# Shaping a nanobody against an EthD domain-containing protein

An arginine stood out from a helix on the target, an EthD domain-containing protein from Actinomycetes. Acidic residues lay earlier in that helix, and beyond it a proline-containing loop led into a strand bearing glutamates. The binder was a nanobody, numbered here sequentially rather than by an antibody scheme. All structures and outcomes below came from prediction, and real binding may differ.

Target sequence: MTRSVLAVLARAVPGRLEEFRRWYDEVHIPELRSRYPEIVEVERHDVAKPTVDGVPEADGAPPGPDSVAIYLVEGSASDLWSRMSTDRTLSTSKAFDYSSVRVICGSG

Starting nanobody: QVQLQESGGGLVQPGGSLRLSCTASESVSSIQAEGWYRQISGKERELVARIDIAIDKIDYSDSVKGRFTITRDNTKNTVYLQMNSLKRGDTAVYYCNAGVFRGGRWRRIWGQGTQVTVSS

Co-folded model of the target and the binder:
Amino acid sequence: MTRSVLAVLARAVPGRLEEFRRWYDEVHIPELRSRYPEIVEVERHDVAKPTVDGVPEADGAPPGPDSVAIYLVEGSASDLWSRMSTDRTLSTSKAFDYSSVRVICGSG
Amino acid sequence: QVQLQESGGGLVQPGGSLRLSCTASESVSSIQAEGWYRQISGKERELVARIDIAIDKIDYSDSVKGRFTITRDNTKNTVYLQMNSLKRGDTAVYYCNAGVFRGGRWRRIWGQGTQVTVSS
Repeated sequence: MTRSVLAVLARAVPGRLEEFRRWYDEVHIPELRSRYPEIVEVERHDVAKPTVDGVPEADGAPPGPDSVAIYLVEGSASDLWSRMSTDRTLSTSKAFDYSSVRVICGSG
Repeated sequence: QVQLQESGGGLVQPGGSLRLSCTASESVSSIQAEGWYRQISGKERELVARIDIAIDKIDYSDSVKGRFTITRDNTKNTVYLQMNSLKRGDTAVYYCNAGVFRGGRWRRIWGQGTQVTVSS
């Protein structure tokens, strides 16, 4: 029995961060863990974006993520991601910027 | 340590009924019973029924729709599977699962399984 890690980095649509967090925690993650029994553990963390002494970020820099969700997976994390990302039965949110998604698959 | 306790399995004739229940071994308010799976001998574990209480959605596998009903009793922290019109193909070990939320982390736990045998 092989365990792996799926990390999903994503950002909220500008101005909808609170809505994004609530939907992610209260709708999205519960739906995923119900649909995919290979998900053994889940935790999600807000990404901190502190302002460093009032210095503005460089103009035109790519926006960073707002969130990292970490899944402990029984089996292949990349196979799980393939199933999740093509599953049209999952709820969606207008607060979630789907173009921002980046994934990291760690094998155990 | 939290564990799930299934009960209600047994031997029944085709067309009969059984009611399975799944209860946490301790009264921990962070436990959410989520569904039932089964393992038919020689096959992989498959979904039977699940409740996603966050979005108030119940899913059944096609093979059990109209015959099985999943319900939840929040006051007893128990989930039930009512199985009617049982067929020989329903013979399997039935497992419930639940999640435990602690310290910002959700973790899946499984029951030990209860045998359902449909034969004449």

At the start, the binder's Gln32 and Glu34 engaged that arginine, target Arg33. CDR2 rested against the helix, while CDR3 followed the strand, with Trp106 and Arg108 pairing backbone to backbone with target Val42 and Val40. Each mutant was compared with the working design, the best one up to that point.

## Ala54Pro/Arg105Phe/Trp106Tyr

Predicted binding of this mutant was far weaker than that of the starting design. Ala54 had packed against target Pro30, Arg105 had formed salt bridges with target Glu41 and Glu43, and Trp106 had lain between helix and strand. No reliable complex emerged, perhaps because a charge and a broad ring were lost together.

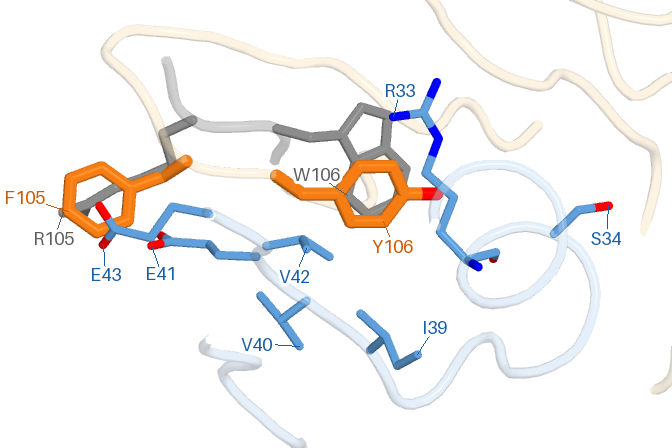
Trp106Tyr and Arg105Phe overlaid on the earlier pose near target Arg33, Glu41 and Glu43, with old side chains gray, new ones orange and the target blue. Throughout, dashed lines are the polar contacts of just the one model drawn; the text follows the consensus of the predictions, so the two can differ.

## Ile55Thr/Asp59Arg/Arg108Leu

Carrying these substitutions, the nanobody was modelled as a far weaker binder, and its placement was uncertain. Arg108 had hydrogen-bonded to the backbone of target Arg33, Pro37 and Ile39, which a leucine side chain cannot do. Ile55 had packed against target Glu31, and the new Arg59 may have been repelled by target Arg35.

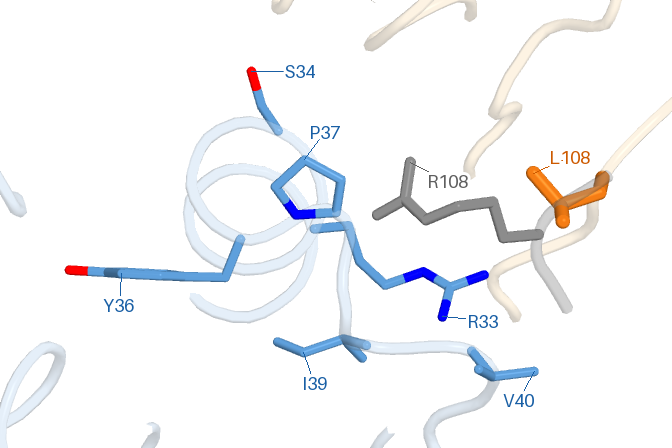
Arg108Leu beside target Arg33, Pro37, Ile39 and Val40.

## Arg50Pro/Gly104Asp

This mutant was predicted to bind much more weakly. Arg50 had hydrogen-bonded to the backbone of target Ser34, and Gly104 had grazed target Val42 and Glu43. With no dependable pose, plausible causes were a proline distorting the binder's strand and an aspartate approaching an acidic patch.

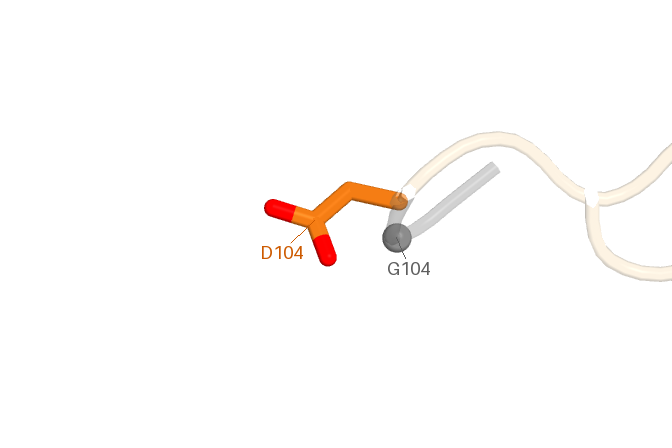
Gly104Asp overlaid on the earlier pose, with no target residue near enough to draw.

## Ile51Val/Lys57Leu/Arg105His

Introducing these substitutions sharply lowered predicted affinity and left the binding mode unresolved. Ile51 had only brushed the target, and removing Lys57 should have eased repulsion from target Arg35. Suspicion therefore fell on His105, shorter than arginine and mostly neutral, as a partner for target Glu41 and Glu43.

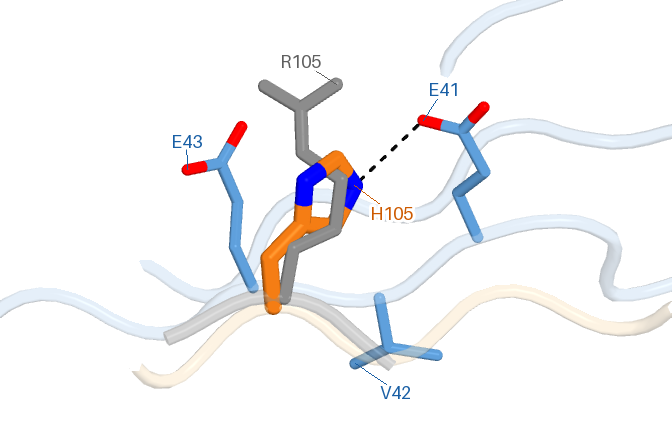
Arg105His beside target Glu41, Val42 and Glu43.

## Arg50Asn/Asp52Ser/Arg108Thr

This combination was expected to weaken binding greatly. Arg50 and Asp52 had both rested on target Ser34, while Arg108 had reached the backbone of the target's loop. The shorter replacements may have fallen short of these partners, though no trustworthy pose was available to check.

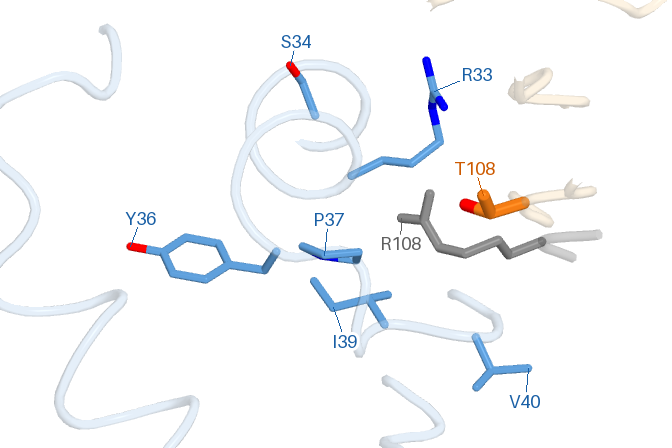
Arg108Thr beside target Arg33, Pro37 and Ile39.

## Val28Thr/Gly104Asn

Computed binding of this mutant was stronger, and it became the working design. Where glycine had scarcely met the strand, Asn104 hydrogen-bonded to the backbone of target Arg44, although the binder's Asp52 stopped packing on target Ser34. Position 28 made no lasting contact before or after, so the neutral amide at 104 was the likelier contributor.

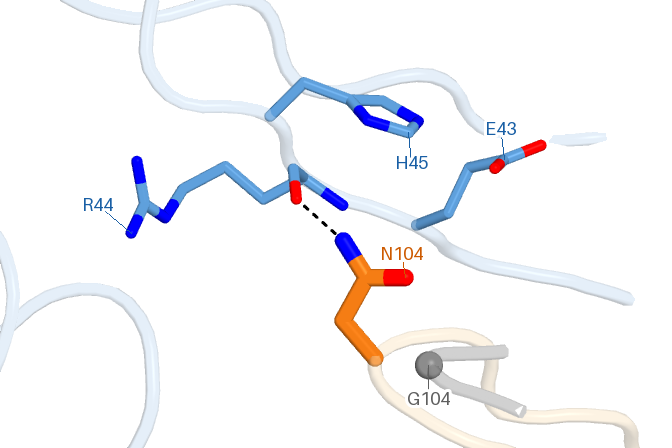
Gly104Asn beside target Glu43, Arg44 and His45.

## Arg50Lys/Ile55Pro/Asn104His

With these substitutions, the nanobody was predicted to be a weaker binder than the working design. Lys50 hydrogen-bonded to target Ser34, on which arginine had packed, but His104 merely skimmed the strand and lost the bond to target Arg44. Pro55 made no stable contact, and neighbouring Ala54 left target Pro30. These losses apparently outweighed the gain.

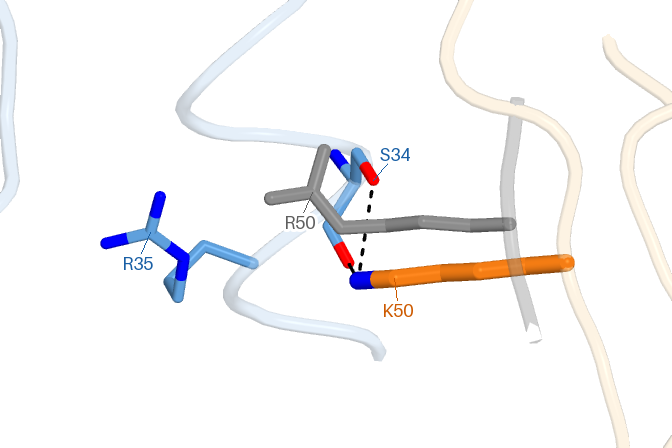
Arg50Lys beside target Ser34 and Arg35.

## Asn104Ser/Arg108Tyr

This mutant was predicted to show far weaker binding, and it could not be placed with confidence. Serine may have been too short to reproduce the bond from Asn104 to target Arg44. Tyrosine's rigid ring also seemed ill suited to the loop backbone that flexible Arg108 had engaged.

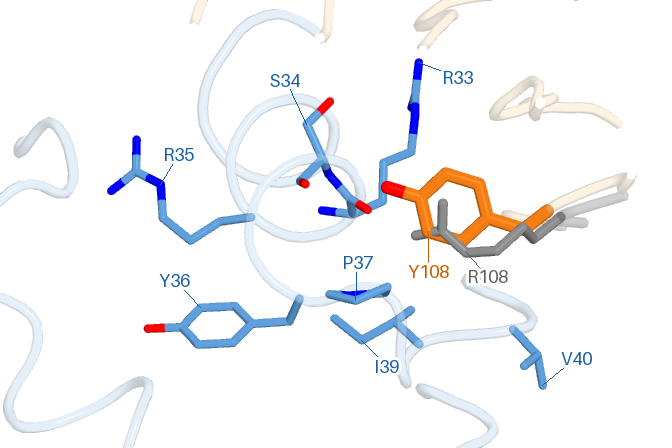
Arg108Tyr overlaid on the earlier pose near target Arg33, Pro37 and Ile39.

## Ala54Met/Arg107Gln

Introducing this pair lowered modelled affinity greatly. Ala54 had fitted against target Val27 and Pro30, where methionine may have been too bulky. Arg107 had packed on target Glu41, so glutamine removed a positive charge beside an acid. Without a reliable structure, either explanation remained possible.

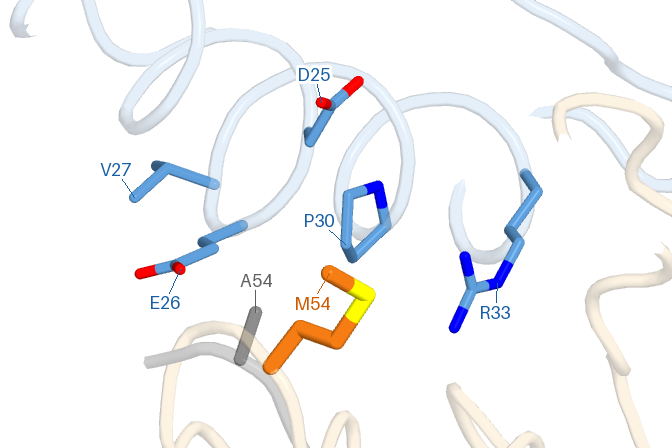
Ala54Met overlaid on the earlier pose near target Val27 and Pro30.

## Trp106Tyr/Arg108His

These substitutions were expected to weaken binding severely, and they gave no convincing pose. Trp106 had packed against target Arg33, Ile39, Glu41 and Val42, and Arg108 had bonded to the loop. Both had also paired with the target's strand, an arrangement that the new side chains may have failed to support.

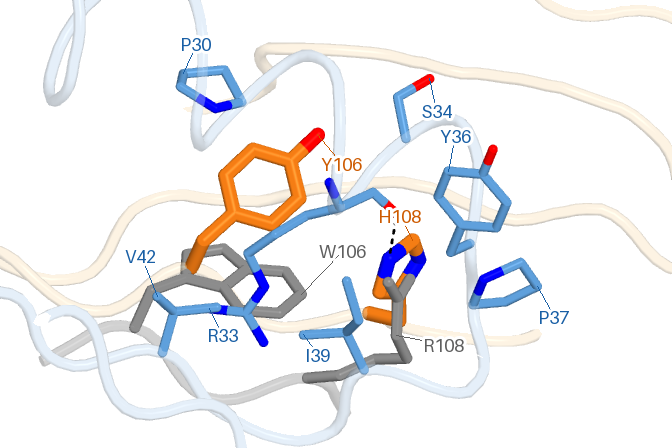
Arg108His and Trp106Tyr near target Arg33, Pro37, Ile39 and Val42.

## Ile55Leu/Phe101Arg/Arg105Lys

Predicted binding of this mutant was far stronger, and it replaced the working design. Phe101 had packed on target Arg33, whereas Arg101 formed a salt bridge with target Asp25. Lys105 paired with target Glu41 and Glu43, where arginine had lately only packed on Glu43, and Leu55 settled against target Pro30 and Glu31.

The binder's Trp106 also moved its packing from target Arg33 and Ile39 toward Asp25, and Asn104 gained backbone pairing with target Arg44. Better charge matching probably helped, but no substitution could be credited alone.

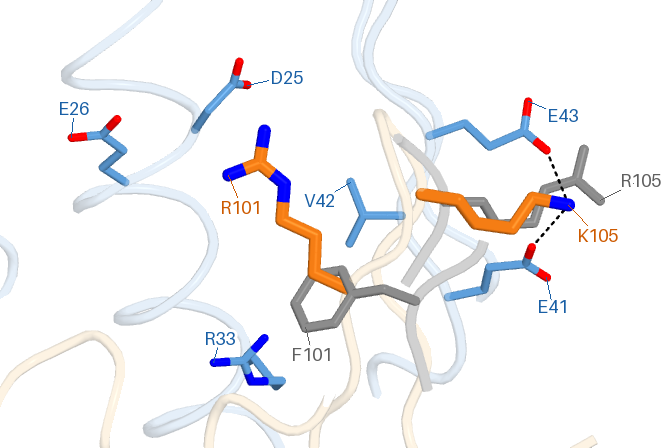
Arg105Lys and Phe101Arg near target Asp25, Glu41 and Glu43.

## Arg50Lys/Lys105Arg

Carrying this pair, the nanobody was modelled as a weaker binder. Lys50 kept the hydrogen bonds to target Ser34 but lost arginine's packing there. Arg105 retained the salt bridge to target Glu41 and gave up the one to Glu43. Both substitutions conserved charge, so side-chain shape presumably made the difference.

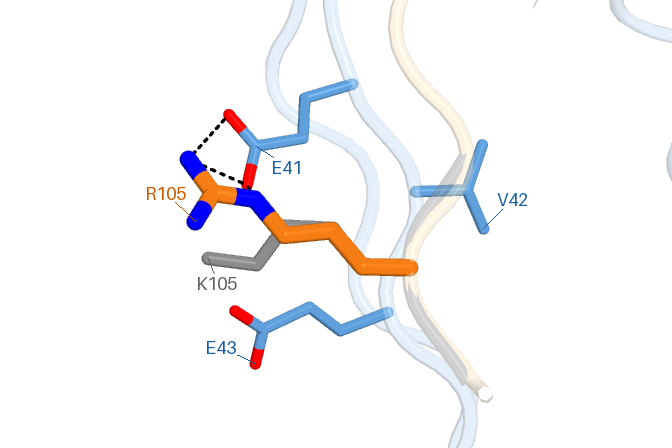
Lys105Arg beside target Glu41, Val42 and Glu43.

## Gln32Glu/Arg101Asn/Trp106Leu

This mutant was expected to bind far more weakly, and its position on the target was unresolved. Asn101 could not preserve the salt bridge to target Asp25, and leucine offered less surface than Trp106 had spread over target Asp25, Ile29 and Val42. Gln32 had hydrogen-bonded to target Arg33, and any attraction gained with glutamate apparently did not compensate.

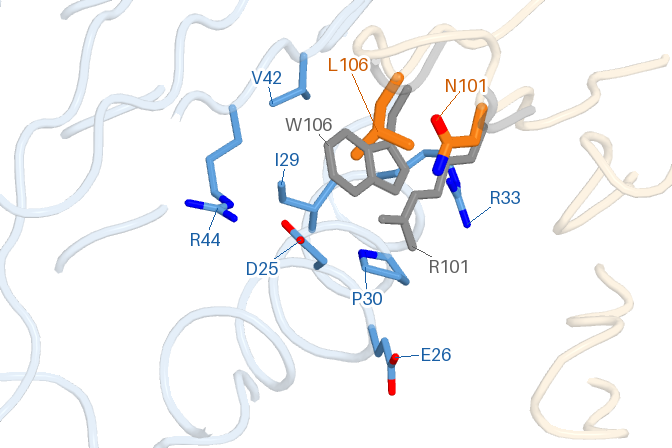
Trp106Leu and Arg101Asn overlaid on the earlier pose near target Asp25, Ile29 and Val42.

## Arg50Lys/Lys105Arg/Arg108Asn

Introducing these substitutions raised predicted affinity, and the mutant became the working design. Arg50Lys/Lys105Arg alone had fared worse, so the gain could be assigned to Asn108 in this background. Like arginine, it bonded to the backbone of target Arg33, Ile39 and Val40. It gave up target Pro37 but packed against Arg33 and hydrogen-bonded to its side chain. A compact, neutral amide plausibly suited that positive neighbour better.

Lys50 still held target Ser34, and Arg105 still paired with target Glu41. The binder's Tyr37 gained a bond to the Ser34 backbone and its Trp110 packed on Pro37, while Ala54 and Leu55 released target Pro30.

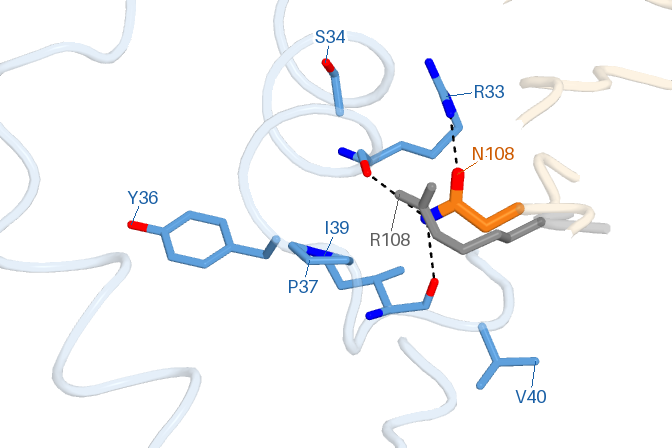
Arg108Asn beside target Arg33, Pro37, Ile39 and Val40.

## Arg101Thr/Asn108Leu

This pair was expected to weaken binding greatly. Thr101 lost the salt bridge to target Asp25 and only grazed target Arg33. Leu108 kept the backbone pairing with target Val40 but lost the bonds to Arg33 and Ile39, and the binder shifted. Strand pairing by itself seemed insufficient to hold it.

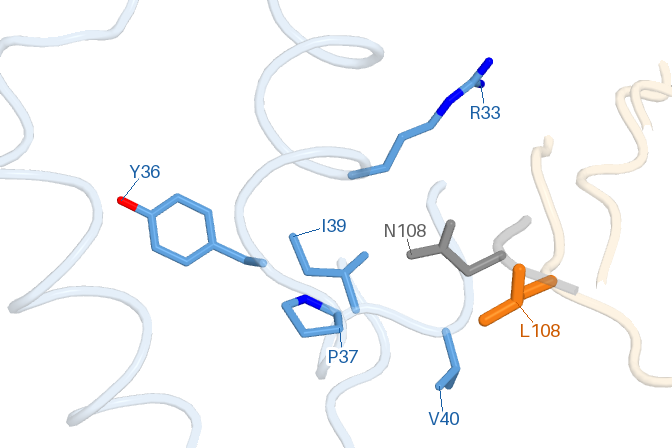
Asn108Leu beside target Arg33, Ile39 and Val40.

## Arg101Trp/Asn104Lys/Asn108Gln

Modelled binding of this mutant was weaker than that of the working design. Trp101 packed on target Asp25 and Ile29, and Lys104 took over the salt bridge to Asp25, but sat near the like charge of target Arg44 and lost asparagine's bond to target His45. Gln108 bonded only to the backbone of target Val40. The pose shifted, suggesting that even a slightly longer amide might fit differently.

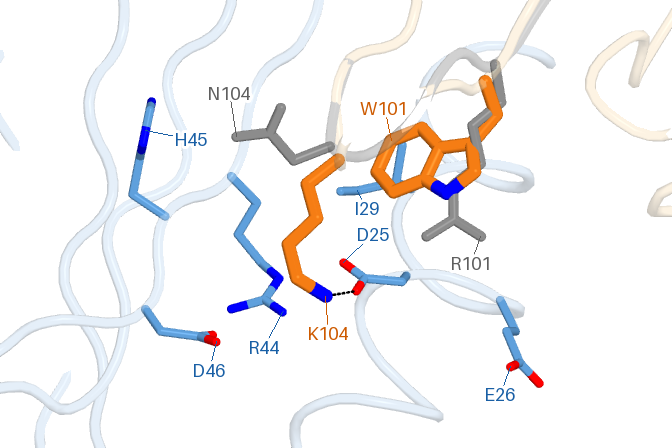
Asn104Lys and Arg101Trp near target Asp25, Ile29, Arg44 and His45.

## Asn104Gly/Trp106Tyr/Asn108His

With these substitutions, the nanobody was computed to be a far weaker binder, and no credible complex was found. Glycine removed the amide that had bonded to target Arg44 and His45, tyrosine shrank the ring lying on target Ile29 and Val42, and histidine replaced the amide at target Arg33. Their separate costs could not be distinguished.

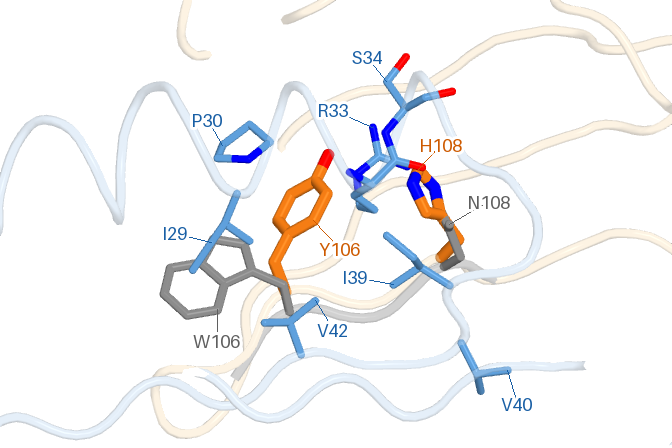
Trp106Tyr and Asn108His overlaid on the earlier pose near target Ile29, Arg33 and Val42.

## Ala33Gly/Asn97Gly/Asn108Asp

This mutant was predicted to show much weaker binding. Asp108 formed a salt bridge with target Arg33 but lost the bonds to the target's backbone, which was understandable because a carboxylate cannot donate hydrogen bonds to carbonyls. Gly97 also lost asparagine's bond to target Arg33, and the binder's Gly33 lost alanine's faint contact. The new ion pair apparently could not repay these losses.

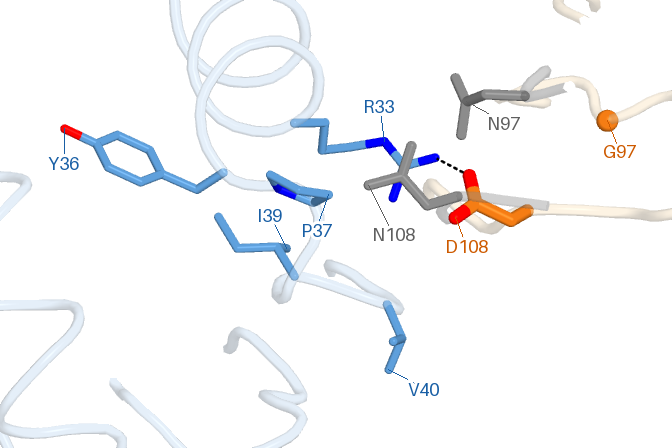
Asn108Asp and Asn97Gly near target Arg33, Ile39 and Val40.

## Asn97Thr/Ala98Phe/Arg101Asn

Introducing these substitutions lowered computed affinity steeply. None of the new residues held a steady contact, so the hydrogen bond from position 97 to target Arg33 and the salt bridge from 101 to target Asp25 disappeared. The pose shifted, and the binder's Trp106 left target Asp25, Ile29 and Arg44 for Arg33. Bulky Phe98 may also have disturbed CDR3.

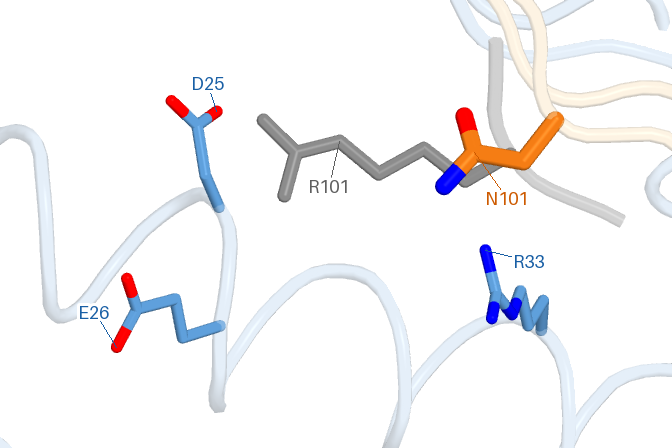
Arg101Asn near target Asp25, Glu26 and Arg33.

## The resulting design and its site

The best design overall carried Val28Thr/Arg50Lys/Ile55Leu/Phe101Arg/Gly104Asn/Arg108Asn, with position 105 back at its original arginine. It was predicted to bind far better than the starting nanobody, through a confidently modelled interface.

Final nanobody: QVQLQESGGGLVQPGGSLRLSCTASESTSSIQAEGWYRQISGKERELVAKIDIALDKIDYSDSVKGRFTITRDNTKNTVYLQMNSLKRGDTAVYYCNAGVRRGNRWRNIWGQGTQVTVSS

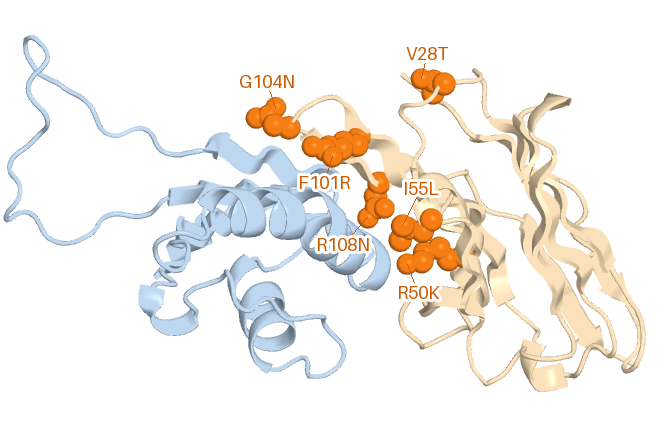
The final complex, with the target pale blue, the binder pale orange and side chains that differ from the start shown as orange spheres.

The predictions favored a CDR3 that paired through positions 104, 106 and 108 with the backbone of target Arg44, Val42 and Val40. Asparagine suited both ends, bonding to target Arg44 and His45 from 104 and to target Arg33 and Ile39 from 108. Between them, Trp106 supplied a broad ring over target Asp25, Ile29, Val42 and Arg44.

They also favored long, positive side chains facing the target's acids: arginine at 101 for Asp25, lysine or arginine at 105 for Glu41 and Glu43, and arginine at 107 beside Glu41. The binder's Asn97 gave target Arg33 another neutral partner, Tyr37 and Lys50 hydrogen-bonded to target Ser34, and Trp110 covered target Pro37.

Although most substitutions were tested only in combination, the predictions argued against shrinking Trp106, removing the charges at 101 or 105, or replacing Asn97 or Asn104. At 108 they disfavored hydrophobic, aromatic and acidic residues, and even threonine and glutamine, pointing to a side chain that could donate hydrogen bonds to the target's loop from the proper distance.